The binder covers a patch of β-strands and neighboring loops on its target, a DDE-type integrase/transposase/recombinase from Halomonadaceae. Greasy side chains line the strands, while several charged ones lie in the loops. The binder is a helical protein of 69 residues.

Target sequence: MTTRPDDRWATNLTHVWCGKDRRASLAVIIDCCTREILAWRLSDNGSSKTAEAALEEVLVYRFGALGRIHLPLALRSENSLVFISRHYTAIVKAYGLTQEFTTPYKPEQN

Starting binder: DFKLLVKAVEKHMGALQRDPKNAKKVQKKALKDFKKETDDKYLIKALKTLFEIFIALKSGNYFNIYKLN

The two are predicted to dock like this:
């Protein structure tokens, strides 16, 4: 089965040094079919806030302020504390996305 | 400081996405332009790293992302 645009997005959260002792978070959201960078945010005000802002930006831009998605759309990420947090998952659920995890943390469920 | 980095990425992201075959040329031009706005070596290196991350993500080459961290 062939992947189409807006079937699956991937999001990454990483660090970028921008000073001797200053580190920022970079959040990126990519369409897995087109490899288009749909949104990105660079911030030093917390990794969770950075990831949430990138996700909200792309969702508002693609789907408007009404927020609900009526098509299946998967959001793939690592299984990390930010992406399973209450605030992040609330955004995912409000827009109707399905979360998928590429999970190195719990491959065998305990 | 982040405003300069964000604006530099915004200025060149369109070209990066339109012409992925020439992504390294886009990175080189972005760095050349950014050096006109600052001589902060940490910010210049940060912009280089940002473009390397974007290029790796667009190509699906996640192995190179581990090297950038």
């Amino acid at each position: 089965m062939t992947t189409r645009p807006d079937d699956r997005w991937a999001t990454n959260l990483t660090h970028v040094w921008c000073g001797k002792d200053r580190r920022a978070s970079l959040a990126v959201i990519i369409d897995c079919c087109t490899r288009e960078i749909l949104a990105w945010r660079l911030s030093d005000n917390g990794s969770s806030k950075t990831a949430e802002a990138a996700l909200e930006e792309v969702l508002v831009y693609r789907f408007g302020a009404l927020g609900r998605i009526h098509l299946p759309l998967a959001l793939r990420s690592e299984n990390s504390l930010v992406f399973i947090s209450r605030h992040y998952t609330a955004i995912v659920k409000a827009y109707g996305l399905t979360q998928e995890f590429t999970t190195p943390y719990k491959p065998e469920q305990n | 400081d982040f405003k300069l980095l964000v604006k530099a990425v915004e200025k060149h992201m369109g070209a990066l996405q339109r012409d992925p075959k020439n992504a390294k040329k886009v990175q080189k031009k972005a760095l050349k332009d950014f050096k006109k706005e600052t001589d902060d070596k940490y910010l210049i290196k940060a912009l280089k790293t940002l473009f390397e991350i974007f290029i790796a993500l667009k190509s699906g080459n996640y192995f190179n992302i581990y090297k950038l961290n």

Nothing here is measured in a lab: every structure and every outcome is a computed prediction. Each candidate makes swaps in the parent sequence, meaning the best binder up to that point, and is compared with it.

## Candidate 1

Q: Can the Q17M, L43V variant out-bind the parent sequence in the model?

A: No, it is predicted to fall short. In helix 1, the binder's Gln17 rests on target Ile37 and hydrogen-bonds to its backbone. Methionine cannot make that bond and only grazes Ile37, a plausible cost. Binder position 43, in helix 3, just brushes target Cys18 either way.

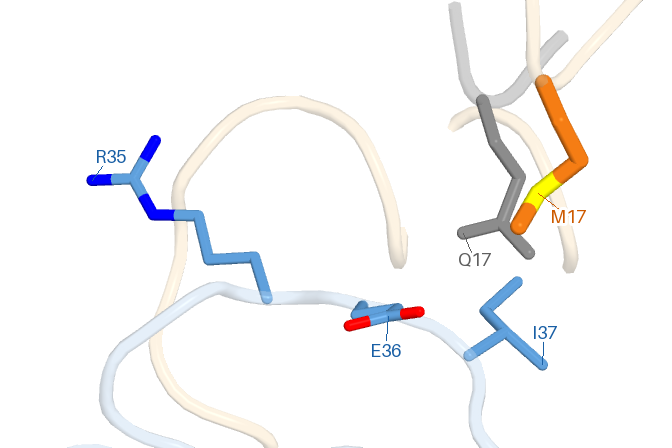
Q17M beside target Arg35, Glu36 and Ile37, with the old side chain gray, the new one orange and target residues blue. Here and below, any dashes link polar atoms that lie close in one sampled model; the text follows the consensus of the predictions, so the two can differ.

## Candidate 2

Q: Give me a call on F2L, M13I, F63V and Y66R: keep, cut, or indifferent?

A: Keep; predicted binding improves, and this becomes the parent sequence. Near the binder's N-terminus, Leu2 retains phenylalanine's contacts and adds target Leu42 and Ser43. Its Ile13 reaches target Trp40 as well as Ile37. Binder positions 63 and 66 make no lasting contact before or after. Closer packing may explain the gain, but no swap can be credited alone.

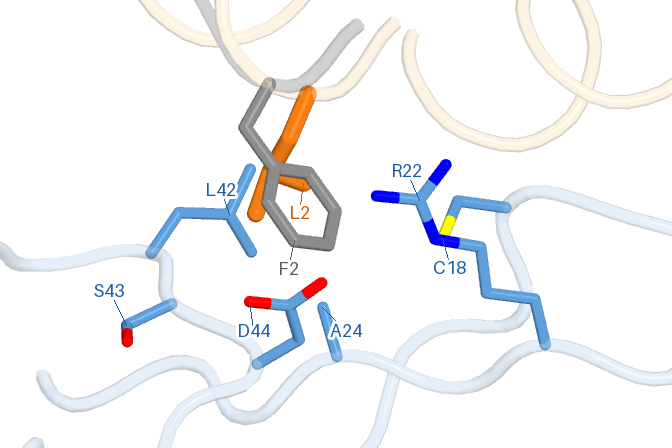
F2L among target Cys18, Arg22, Ala24, Leu42, Ser43 and Asp44.

## Candidate 3

Q: Before I order L2N with Y62S, does the pair hurt predicted binding?

A: No, it is expected to help, and both swaps join the parent sequence. The binder's Asn2 trades most of leucine's packing for hydrogen bonds to target Arg22 and Asp44. An amide can both donate and accept, which may suit this charged edge. In helix 4, Ser62 bonds to the backbone of target Pro107, whereas tyrosine bonds to target Glu78. Either swap could be responsible.

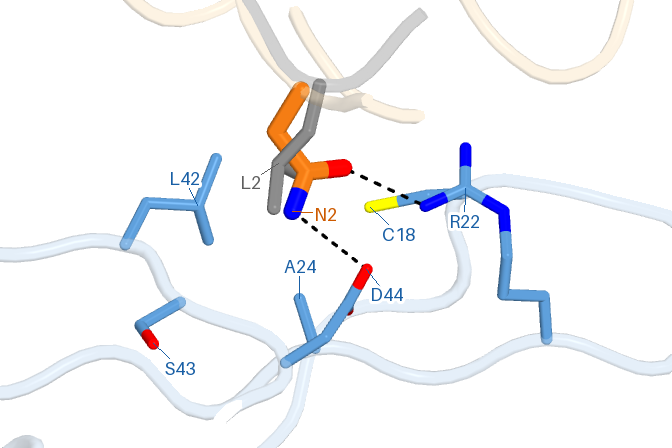
L2N with target Arg22, Leu42, Asp44 and their neighbors.

## Candidate 4

Q: How do V9A, Q17F, I53K and N69K change modelled binding?

A: They erode it severely. The binder's Ala9 still meets target Trp40, as does Phe17, which gives up the bond to target Ile37. Its Lys53 brings charge toward greasy target Leu26 and hardly reaches it, and Lys69 drops the bond to the backbone of target His15. The binder settles differently, and its Asn2 loses its previous bonds.

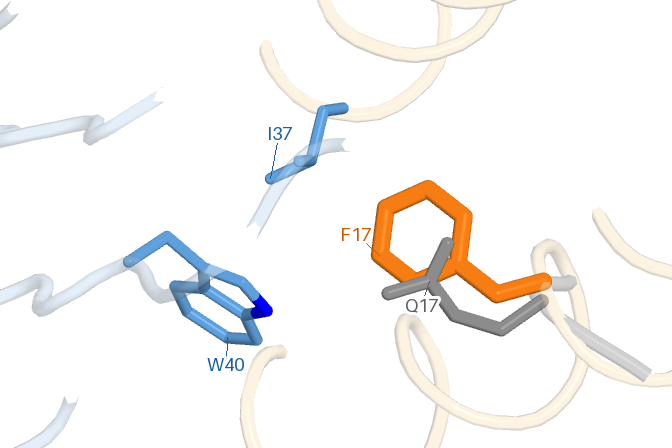
Q17F near target Ile37 and Trp40, with the old binder overlaid on the new pose.

## Candidate 5

Q: Could L5A, V9I, Q17I and T49L cost the binder some predicted grip?

A: Yes, the modelled grip loosens greatly. The binder's Ala5, apparently too short, loses target Cys18 and Leu42, and its Leu49 loses target Val16. Its Ile9 moves from target Trp40 to Leu42, while Ile17 abandons target Ile37 for Trp40. Greasiness alone does not seem to secure a fit.

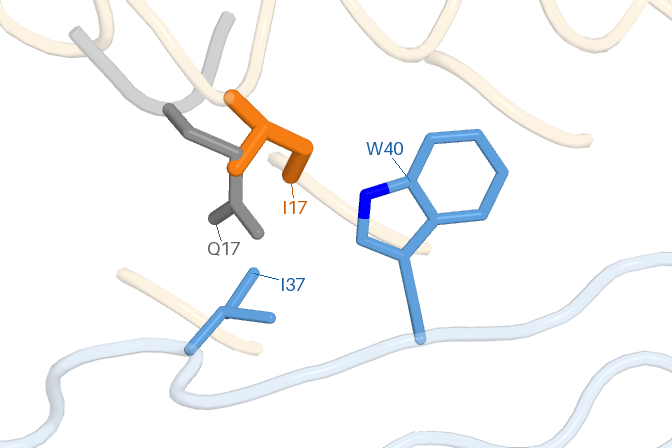
Q17I near target Ile37 and Trp40, with the old binder overlaid on the new pose.

## Candidate 6

Q: I need predicted binding at least as good as the parent sequence's. Does V6Q, N22K, Y42D, K58I clear that bar?

A: No, it is computed to fall far short. The binder's Gln6 gains a bond to the backbone of target Leu42 but leaves Trp40. Its Asp42 loses tyrosine's contact with target Lys20, despite their opposite charges, and Ile58 loses the bonds to target Arg35. Binder position 22 stays off the interface.

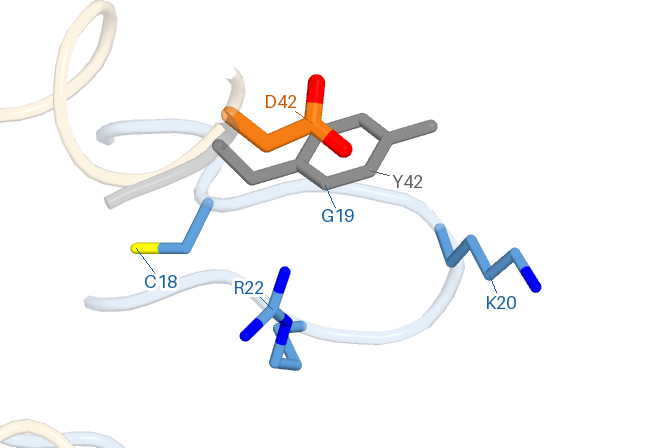
Y42D beside target Cys18, Gly19, Lys20 and Arg22.

## Candidate 7

Q: Is the D1E, A46E, F54L, K58R variant expected to out-bind the parent sequence?

A: No, its predicted binding is much weaker. The binder's Glu1 forms a salt bridge with target Arg22, Glu46 leaves target Cys18 and bonds to the backbone of Trp17, and Arg58 preserves lysine's contacts. But its smaller Leu54 loses target Val28 and Trp40, the binder repositions, and its Asn2 bonds disappear. The new polar links apparently cannot compensate.

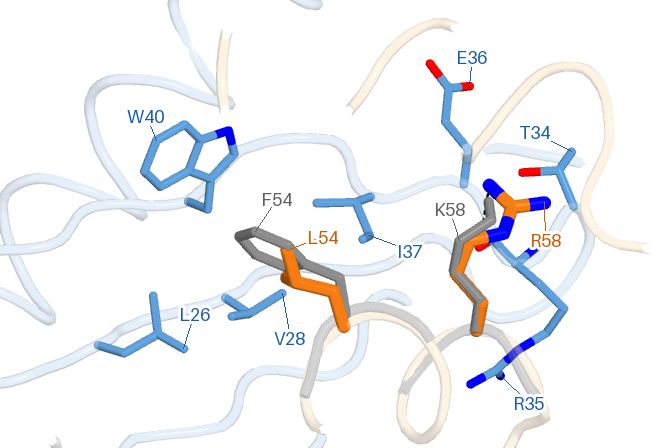
K58R and F54L near target Val28, Arg35, Ile37 and Trp40.

## Candidate 8

Q: What is the call on V9T with I53R: keep, cut, or indifferent?

A: Cut; predicted binding worsens sharply. The binder's Thr9 still touches target Trp40, and Arg53 touches target Leu26 and now Thr14. However, the binder moves and its Asn2 bonds break. Placing a hydroxyl and a charge against greasy residues may be costly, since both give up favorable contact with water.

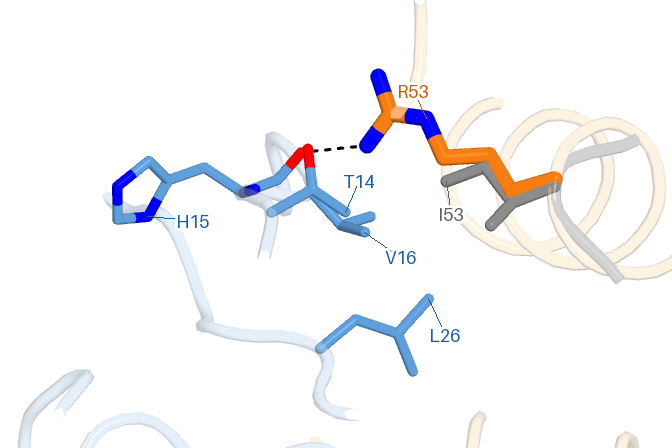
I53R beside target Thr14, His15, Val16 and Leu26.

## Candidate 9

Q: Before D1E, L5F, V9I and L50V go on the order sheet, are they predicted to hurt binding?

A: Yes, modelled binding suffers. The binder's shorter Val50 keeps target Val16 and Leu26 but misses Leu42, possibly leaving a gap. Its Phe5 loses target Cys18, Ile9 stays on target Trp40, and Glu1 finds no stable partner. The binder's Asn2 again loses its bonds.

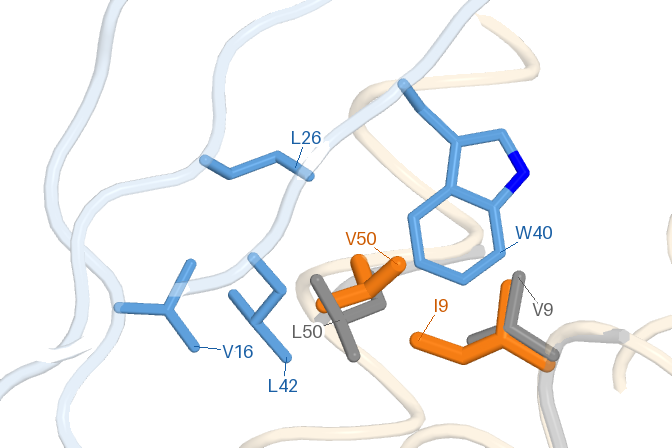
L50V and V9I against target Val16, Leu26, Trp40 and Leu42.

## Candidate 10

Q: Briefly, what do R18K, A56S, V63F and I65F do to predicted binding?

A: They erode it. The binder's Phe63 gains broad contact, including target Asn12, Val28 and Ile30, but Phe65 only skims target Thr14, where isoleucine sits snugly. Binder positions 18 and 56 remain off the interface. Elsewhere, the binder's Asn2 loses its bond to target Arg22, which now pairs with binder Asp40. These mixed changes offer no clear explanation.

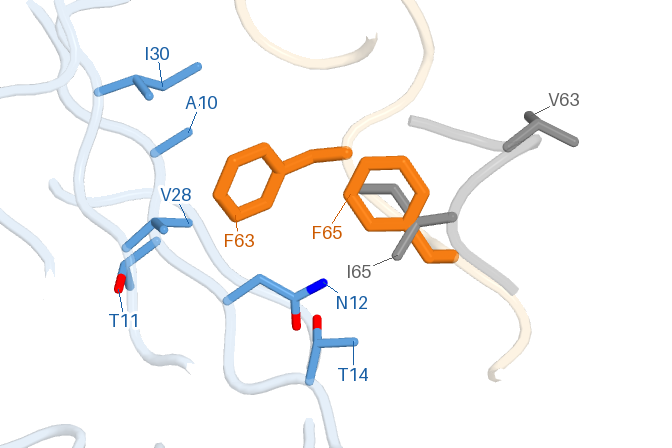
V63F and I65F near target Asn12, Thr14, Val28 and Ile30, with the old binder overlaid on the new pose.

## Candidate 11

Q: Could Q17F, T49M, K58D and S62K loosen the modelled grip?

A: Yes, it is predicted to loosen drastically. The binder's Phe17 loses the bond to target Ile37, and Asp58 disengages, perhaps repelled by nearby target Glu36. Its Met49 stays on target Val16. With the binder sitting differently, its Lys62 leaves target Pro107 and makes backbone bonds with target Arg35 and Ile37.

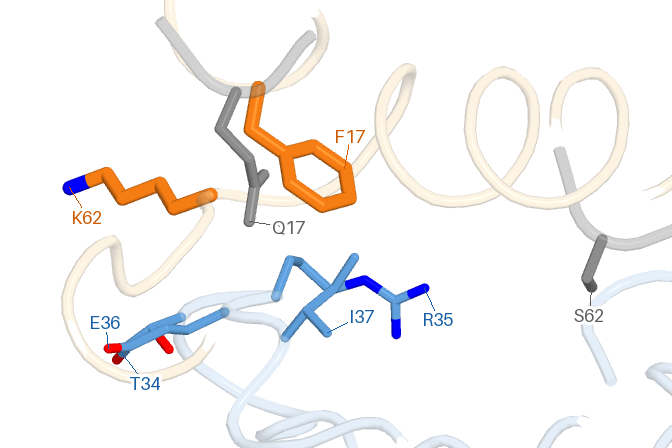
S62K and Q17F near target Arg35, Glu36 and Ile37, with the old binder overlaid on the new pose.

## Candidate 12

Q: Does the I13L, Y42E, F54L, L57Y variant at least match the parent sequence in the model?

A: No, predicted binding falls short. The binder's Leu13 preserves isoleucine's contacts, and Tyr57 adds a hydrogen bond to target Thr14. Its Glu42, though, loses target Lys20, and Leu54 gives up target Val28 and Trp40 while gaining Leu26. Losing the flat rings at 42 and 54 may outweigh the added bond.

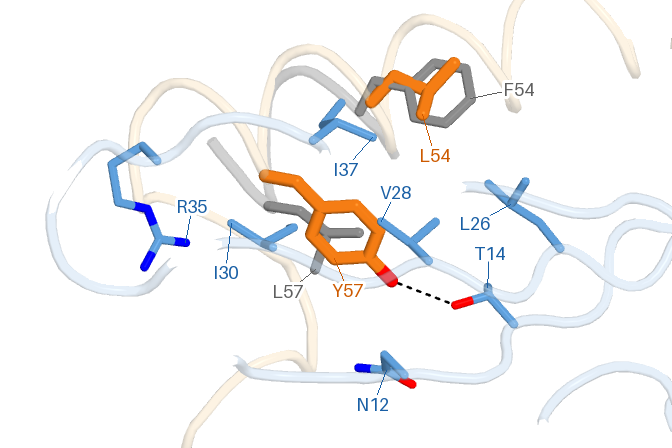
L57Y and F54L near target Thr14, Leu26, Val28 and Ile37.

## Candidate 13

Q: Can N2F, I13M, Y42D and K58I together beat the parent sequence's predicted binding?

A: No, the prediction falls far below it. The binder's Phe2 lies against target Ala24, Leu42 and Ser43 but cannot replace asparagine's hydrogen bonds. Its Met13 keeps isoleucine's partners. As before, Asp42 loses target Lys20 and Ile58 loses target Arg35, so the damage may be spread across the rim.

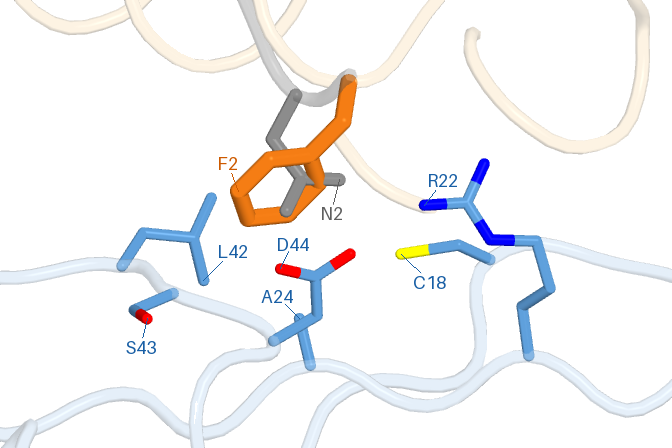
N2F among target Arg22, Ala24, Leu42, Ser43 and Asp44.

## Candidate 14

Q: Keep, cut, or indifferent on V6L, L50S, F54Y and L57Y?

A: Cut; computed binding is far worse. The binder's small, polar Ser50 scarcely reaches the greasy strands that leucine covers, probably leaving them poorly packed. Its Leu6 loses target Trp40, and Tyr54 loses target Val28. Its Tyr57 bonds to target Asn12 but lets go of Ile30 and Arg35.

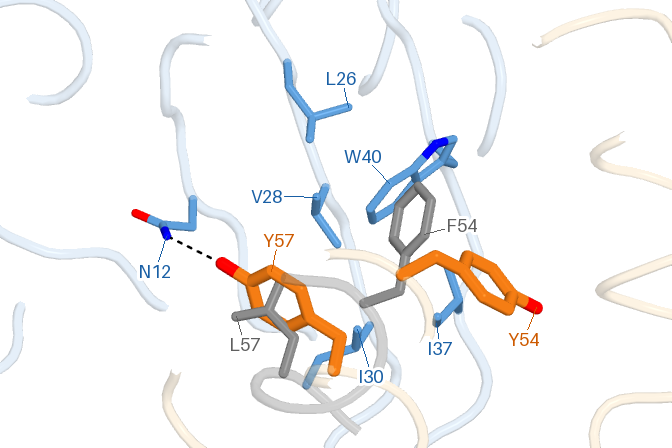
L57Y and F54Y near target Asn12, Val28, Ile30, Ile37 and Trp40.

## Candidate 15

Q: If I order Q17M with Y42L, should I expect binding to be hurt?

A: Yes, predicted binding suffers badly. The binder's Met17 touches target Ile37 without the hydrogen bond, and its Leu42 touches target Gly19 but not Lys20. Leucine misses that lysine just as the acidic replacements do, suggesting that tyrosine's ring matters for the contact. How the penalty divides between the swaps is unknown.

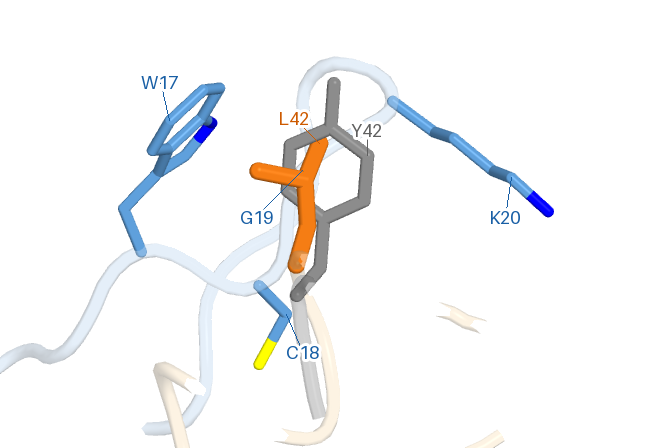
Y42L beside target Trp17, Cys18, Gly19 and Lys20.

## Candidate 16

Q: In short, how do L57E and I65F change predicted binding?

A: They leave it about as is, and the parent sequence stays. The binder's Glu57 loses target Val28 but hydrogen-bonds to Asn12, keeping Ile30 and the backbone bond to Arg35. Its Phe65 leaves target Thr14 and just grazes Asn12. The new bond may offset the lost packing.

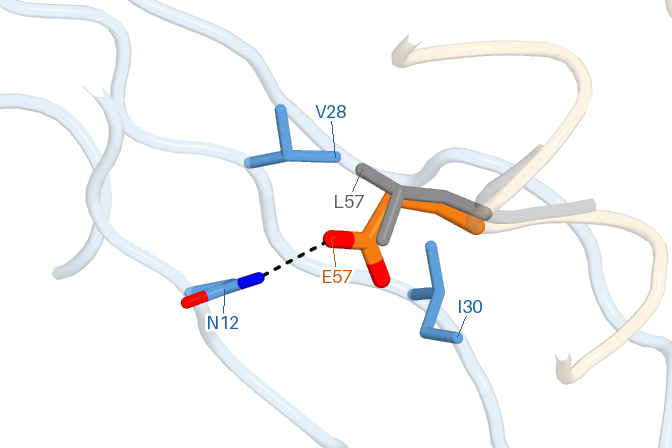
L57E with target Asn12, Val28 and Ile30.

## What the target asks of a binder

The best predicted design is candidate 3, which differs from the start by F2N, M13I, Y62S, F63V and Y66R.

Final binder: DNKLLVKAVEKHIGALQRDPKNAKKVQKKALKDFKKETDDKYLIKALKTLFEIFIALKSGNSVNIRKLN

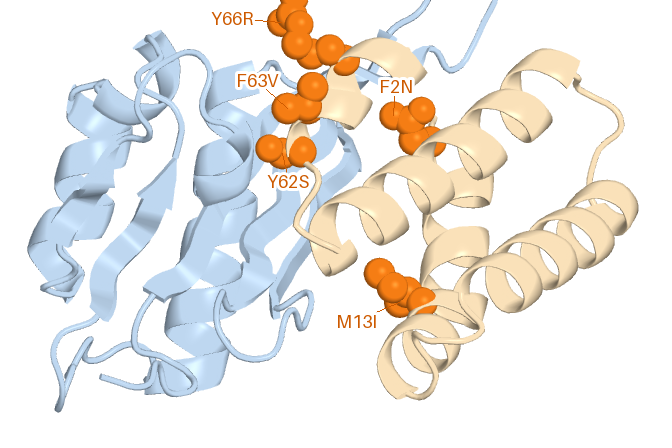
The final complex, with the target pale blue, the binder pale orange and side chains changed from the start as orange spheres.

Because the swaps come in groups, each preference is an inference. The predictions favor a hydrophobic center: binder Leu50, Ile53 and Phe54 over target Val16, Leu26, Val28 and Trp40, with binder Leu5, Val6, Val9 and Ile13 covering target Leu42, Trp40 and Ile37.

At the rim, they favor well-placed hydrogen bonds: binder Asn2 to target Arg22 and Asp44, and binder Gln17, Lys58 and Ser62 to the backbones of target Ile37, Arg35 and Pro107, respectively. They also favor the ring of binder Tyr42 against target Gly19 and Lys20. Binder positions 57 and 65 appear more forgiving, at least of glutamate and phenylalanine together.

The predictions argue against shrinking binder residues 50 or 54, putting positive charge at 53, removing the ring at 42, and placing greasy side chains at 17 or 58. Added contacts often fail to raise predicted binding when established ones are lost.